Researcher: The target is a ubiquitin-like domain-containing protein from Tulasnella calospora MUT 4182: MSDFKLIVTDKLGRQVTVTANPSTTVDQLKELVADKTGLSGPEIILGKKNTYVIYSNGTATLSNYKIDERTPLFMRQ

The starting design is a 68-residue minibinder: SLELTPEEERAARIAVEMFREDVERGEVPRTPEEFRETVRLMKIYMVRNGEYDLLEALREFVRAARRQ

Backbone model:
């Protein structure tokens, strides 16, 4: 599996880049974002930028949600 | 009663907040078909919290999206 970069934008428009792969779970992705931002991983909500789609299943993988390097993400708390 | 898990409730709250803000600005973006699950959670949340005007706006948004 190849690693790829994901860009996550917060409510203030600030961007965080994390490296993940198709087997990364949503919960793991929250922890990657938490490590870079100082936020609490379990409190982070991730979704597809410019949509109302929320990735609410923390054990689902990025491949389960069809998230790849072209998927812009947002985060909220 | 309408039940949400804690994770579903947080997700629904966030989606409802975003939708309300966009409705107030008149800027509701079209979203992809995977939005259906989020719509279900949003409707439950809106009913539980008595947000019936916003629920009607969501219903109109979904109907309009299906027409185009």
């Amino acid at each position: 599996m190849s690693d790829f970069k994901l860009i996550v934008t917060d409510k203030l428009g600030r961007q965080v880049t994390v490296t993940a792969n198709p087997s990364t779970t949503v919960d793991q992705l929250k922890e990657l974002v938490a490590d870079k931002t100082g936020l609490s991983g379990p409190e982070i909500i991730l979704g597809k930028k410019n949509t109302y789609v929320i990735y609410s299943n923390g054990t689902a993988t990025l491949s389960n949600y069809k998230i790849d390097e072209r998927t812009p993400l947002f985060m909220r708390q | 009663s309408l039940e949400l898990t804690p994770e579903e409730e947080r997700a629904a709250r966030i989606a409802v907040e975003m939708f309300r803000e966009d409705v107030e600005r008149g800027e509701v973006p079209r979203t992809p078909e995977e939005f259906r699950e989020t719509v279900r959670l949003m409707k439950i949340y809106m009913v539980r919290n008595g947000e019936y005007d916003l629920l009607e706006a969501l219903r109109e948004f979904v109907r309009a999206a299906r027409r185009q």

Where do they meet?

Modeller: The binder's first helix lies across target Ile45, Ile54, Phe74 and Arg76, while residues from all three helices and a loop surround target Tyr52. All structures and binding effects here are computed, not measured.

Researcher: Binder Pro29, in that loop, rests against target Tyr52. Is Pro29 to Lys likely to gain or lose affinity?

Modeller: A large gain is predicted, and the substitution is kept. Lys29 contacts target Asn50, Thr51 and Tyr52, and its backbone hydrogen-bonds to Tyr52. Proline lacks an amide hydrogen, so the benefit may come from the backbone more than the charge.

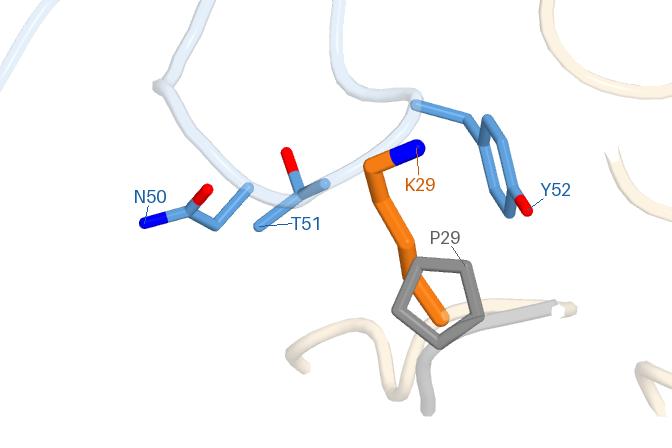
Pro29 to Lys, with the old side chain gray, the new one orange, and target Asn50, Thr51 and Tyr52 blue. Throughout, dashed lines are the polar contacts of just the one model drawn; a bond that most other predictions lack is treated as absent in the text.

Researcher: Binder Ile14, in helix 1, sits on target Ile45 and Arg76. What does Ile14 to Val do to complex formation?

Modeller: It is predicted to be disfavoured. Valine keeps both partners, so the contacts don't explain the loss.

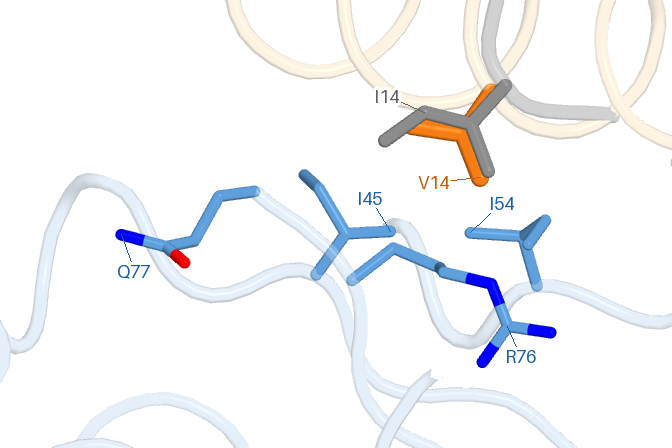
Ile14 to Val beside target Ile45 and Arg76.

Researcher: Does Ala11 to Glu, where helix 1 meets target Ile54, reduce binding?

Modeller: Yes, predicted binding falls. Glu11 touches target Ile54 and Ser56, while binder Glu7 loses its salt bridge to target Lys30. Despite new contacts elsewhere, a charge against hydrophobic Ile54 is probably costly.

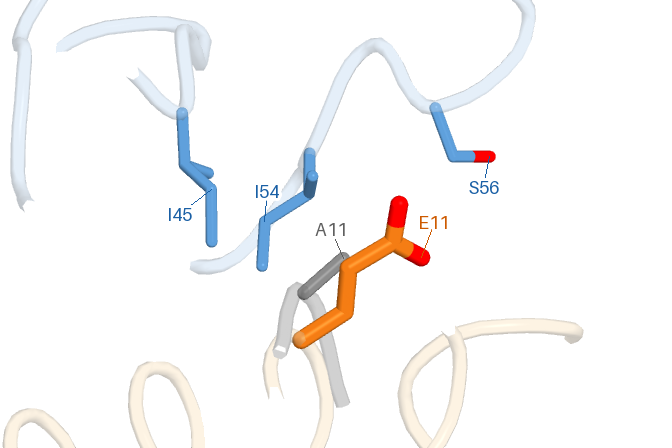
Ala11 to Glu beside target Ile54 and Ser56.

Researcher: Binder Ala15 grazes target Tyr52 and Ile54, and Glu37, in helix 2, grazes target Ser56. If Ile14 to Leu, Ala15 to Lys and Glu37 to Gln were the only differences from the best design so far, would binding remain the same?

Modeller: No, it is expected to drop sharply, and no reliable bound arrangement emerges. Lysine may crowd the hydrophobic patch, but its effect isn't isolated.

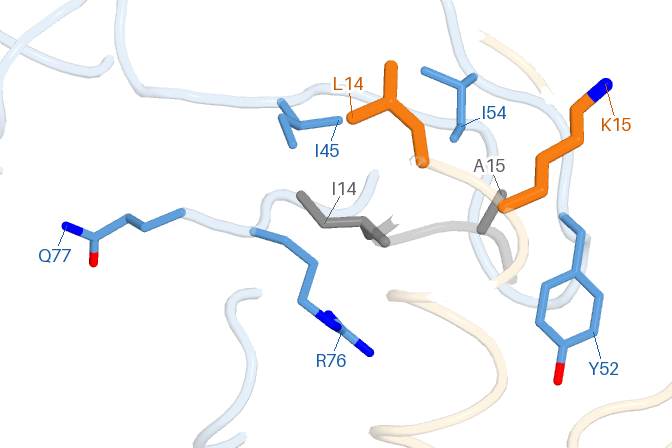
Ile14 to Leu and Ala15 to Lys near target Ile45, Tyr52 and Ile54.

Researcher: In the binder's loop, Val28 touches target Tyr52, while Glu34 pairs with target Lys48 and touches Val53. Is a variant with Ile14 to Val, Val28 to Ala and Glu34 to Lys likely to gain or lose affinity?

Modeller: It is predicted to lose affinity. Val14 keeps its partners, but Ala28 leaves the target, Lys34 approaches the like-charged target Lys66, and binder Lys29 loses its backbone hydrogen bond. Both loop loosening and repulsion could contribute.

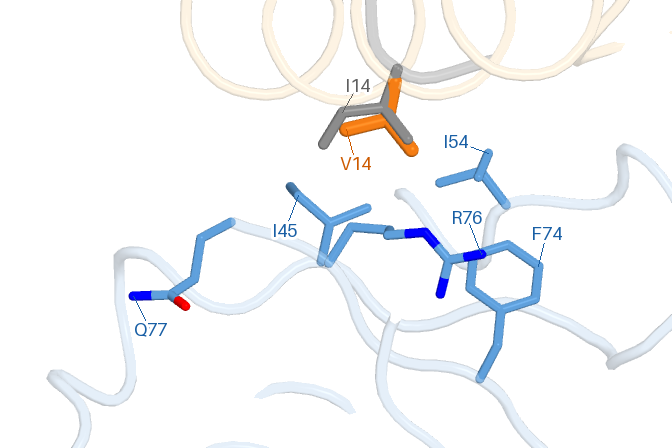
Ile14 to Val near target Ile45, Phe74 and Arg76.

Researcher: How does complex formation respond to Glu34 to Asp, at that salt bridge, plus Met46 to Leu, in helix 2 away from the target?

Modeller: It is predicted to be favoured, and both carry forward. Asp34 gives up the bridge and only brushes target Val53 and Tyr65, but binder Glu37 gains hydrogen bonds to target Ser56 and Tyr65. Those may explain the gain, though neither substitution can be credited alone.

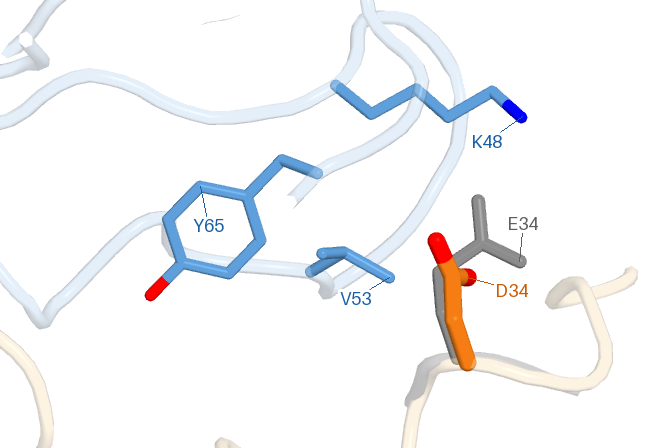
Glu34 to Asp near target Lys48, Val53 and Tyr65.

Researcher: Does Glu37 to Tyr, replacing that partner of target Ser56 and Tyr65, reduce binding?

Modeller: Yes, modelled binding falls steeply. Tyr37 makes neither hydrogen bond and scarcely reaches Ser56. A carboxylate probably suits these two hydroxyls better than a bulky ring does.

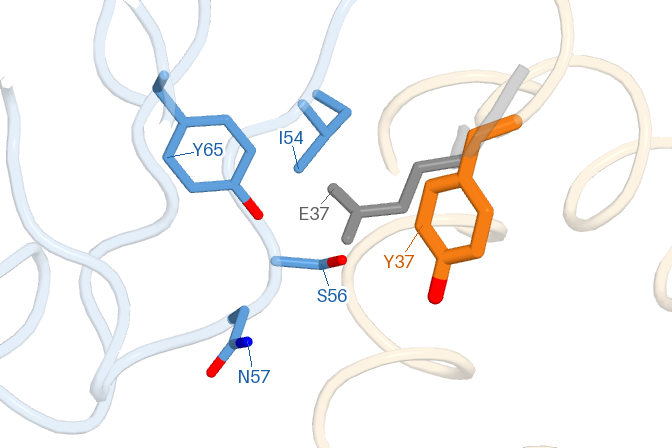
Glu37 to Tyr beside target Ser56 and Tyr65.

Researcher: If Val28 to Trp, where the loop leans on target Tyr52, were the only difference, would binding remain the same?

Modeller: No, a large decrease is predicted. Trp28 hardly meets Tyr52, and binder Lys29 loses its backbone hydrogen bond and its contacts with target Asn50 and Thr51. The indole seems too large for the loop to stay seated.

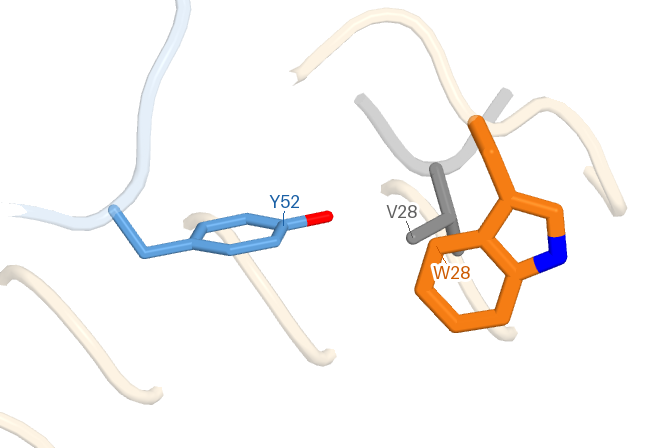
Val28 to Trp beside target Tyr52.

Researcher: In helix 1, Arg10 hydrogen-bonds to the backbone of target Pro42 and touches Ile45, while Met18 lies against target Tyr52 and Phe74. Would Arg10 to Tyr, Met18 to Gly and Asp34 to Leu together gain or lose affinity?

Modeller: A heavy loss is expected. Tyr10 contacts target Glu43, Ile45 and Gln77, but Gly18 only skims Tyr52 and Leu34 has no lasting partner. Binder Phe35 also leaves Tyr52. Stripping hydrophobic cover from that ring is a plausible cause.

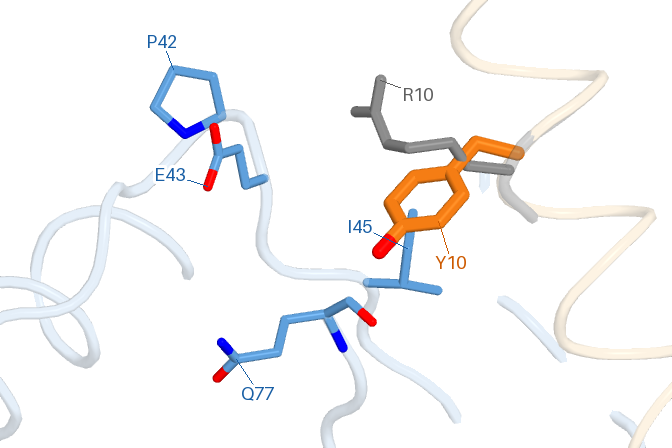
Arg10 to Tyr among target Pro42, Glu43, Ile45 and Gln77.

Researcher: Binder Arg30, in the loop, brushes target Asn50 and Thr51, and Leu41, in helix 2, brushes target Ser56. What do Met18 to Thr, Arg30 to Ser and Leu41 to Thr do to complex formation?

Modeller: It is predicted to be strongly disfavoured. Thr18 keeps target Tyr52 but loses Phe74, Ser30 and Thr41 make no steady contact, and binder Glu37 loses both hydrogen bonds. Among other possible causes, threonine may be too short to span both rings.

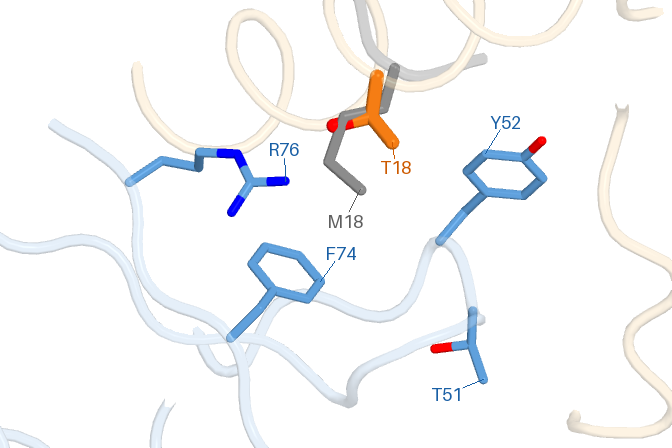
Met18 to Thr near target Tyr52 and Phe74.

Researcher: Does combining Met18 to Trp and Lys29 to Met, both on target Tyr52, with Asp34 to Val reduce binding?

Modeller: Yes, greatly, in the prediction. Trp18 and Met29 keep their predecessors' contacts, including the backbone hydrogen bond, while Val34 has none that persist. Binder Phe35 shifts from target Tyr52 to Tyr65, which may signal disturbed packing.

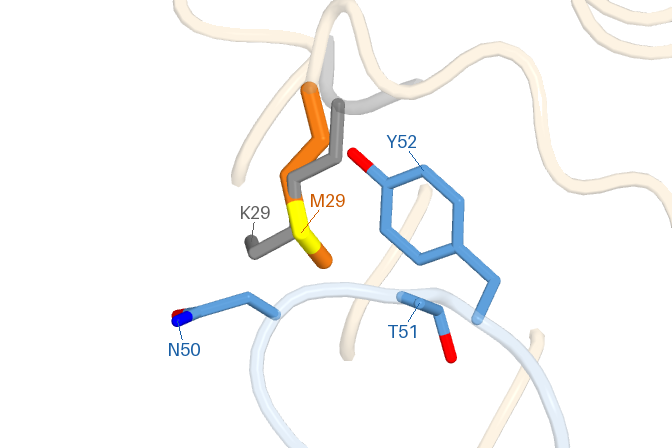
Lys29 to Met beside target Asn50, Thr51 and Tyr52.

Researcher: Take Ile14 to Met on target Ile45 and Arg76, Ala15 to Leu near target Ile54, and Glu37 to Gln at the two hydroxyls. With only those differences, would binding remain the same?

Modeller: No, it is predicted to decrease sharply. Met14 keeps its partners and Leu15 presses on target Tyr52 and Ile54, but Gln37 lacks both hydrogen bonds, and binder Asp22 and Lys29 lose some packing. Added bulk may displace neighbours, compounding the polar loss.

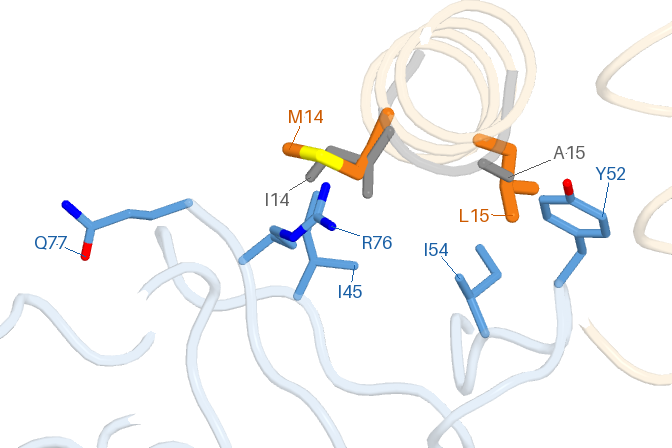
Ile14 to Met and Ala15 to Leu near target Ile45, Tyr52 and Ile54.

Researcher: Binder Phe61 reaches target Tyr52 from helix 3. Is Phe61 to Gly, with Leu41 to Ala near target Ser56, likely to gain or lose affinity?

Modeller: A loss is predicted. Neither new residue holds a target contact, and binder Val28 also leaves Tyr52. Removing the phenyl ring probably opens a gap beside that tyrosine.

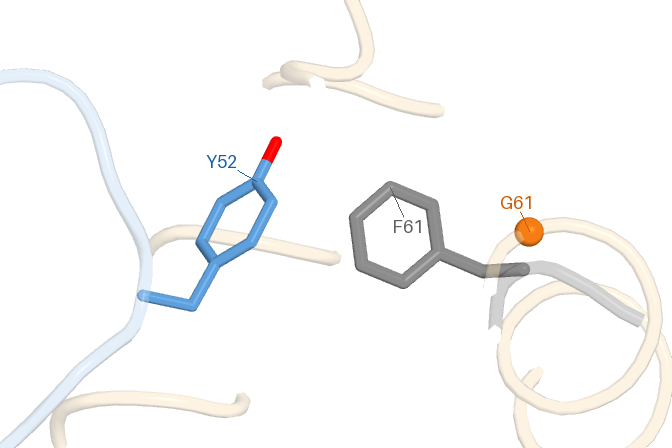
Phe61 to Gly beside target Tyr52.

Researcher: What happens to complex formation with Phe61 to Met at that same contact, plus Arg36 to Ala and Lys43 to Leu, at helix 2 positions without steady target partners?

Modeller: It is predicted to be favoured, making this the best design so far. Met61 still touches target Tyr52, and the other two remain off the interface, so the contacts offer no clear explanation. A more adaptable side chain or a steadier helix might contribute.

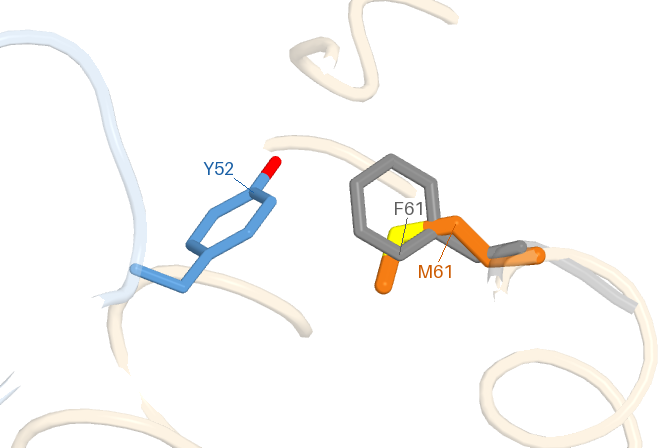
Phe61 to Met beside target Tyr52.

Researcher: In this background, does Ile14 to Val, against target Ile45 and Arg76, reduce binding?

Modeller: No, predicted binding roughly holds, though Ile14 stays in the design. Valine again keeps both partners, so its earlier cost seems to depend on the surrounding sequence.

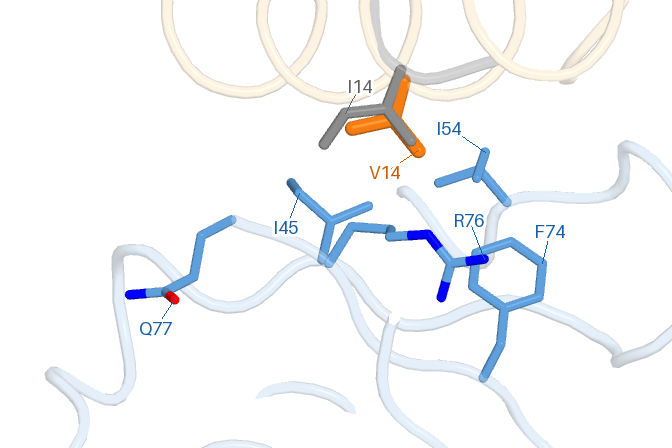
Ile14 to Val beside target Ile45 and Arg76.

Researcher: Binder Phe19, in helix 1, touches target Tyr52, and loop residue Pro32 touches target Thr51 and Val53. If Ile14 to Gln, Phe19 to Asn and Pro32 to His were the only differences, would binding remain the same?

Modeller: No, a large decrease is expected, and the binder cannot be placed with confidence. Making three nonpolar positions polar probably undermines the interface, though their shares can't be separated.

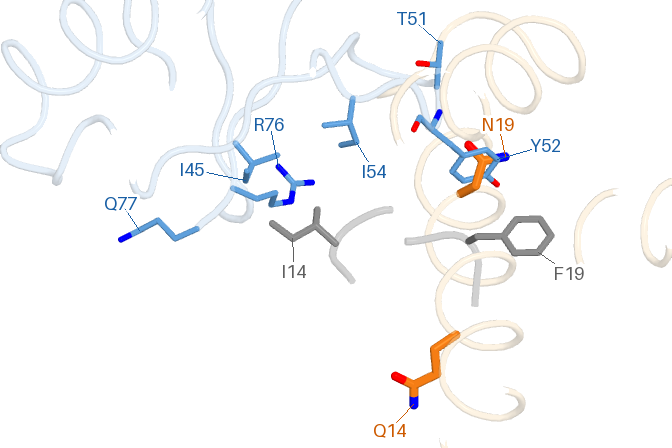
Ile14 to Gln and Phe19 to Asn, laid onto the earlier design's pose, near target Ile45, Tyr52 and Arg76.

Researcher: Which design is best overall?

Modeller: The one carrying Pro29 to Lys, Glu34 to Asp, Arg36 to Ala, Lys43 to Leu, Met46 to Leu and Phe61 to Met. It is predicted to bind far better than the start, with a confidently modelled interface: SLELTPEEERAARIAVEMFREDVERGEVKRTPEDFAETVRLMLIYLVRNGEYDLLEALREMVRAARRQ

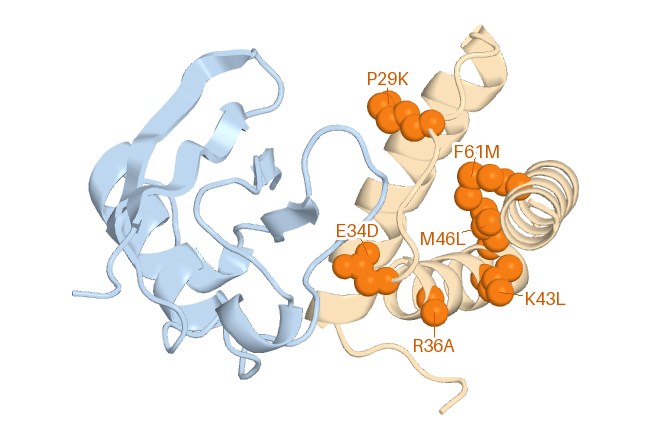
The final complex, with the target pale blue, the binder pale orange, and side chains that differ from the start as orange spheres.

Researcher: What does this target want from a binder?

Modeller: The predictions favour a snug enclosure for target Tyr52. Binder Met18, Phe19, Val28, Phe35 and Met61 supply hydrophobic walls, with Met18 also reaching target Phe74, while binder Asp22 and the backbone at position 29 supply hydrogen bonds.

Along helix 1, they favour small residues at 11 and 15 against target Ile54, and isoleucine at 14 against target Ile45 and Arg76, with valine tolerated in the final background. They also favour glutamate at 37 for target Ser56 and Tyr65, whereas the salt bridge to target Lys48 appears dispensable.

They argue against proline at 29, glutamate at 11 and large rings at 28 or 37. Less certainly, since the substitutions come in combination, they discourage enlarging Ala15, replacing Met18, putting glycine at 61 or making the hydrophobic contacts polar.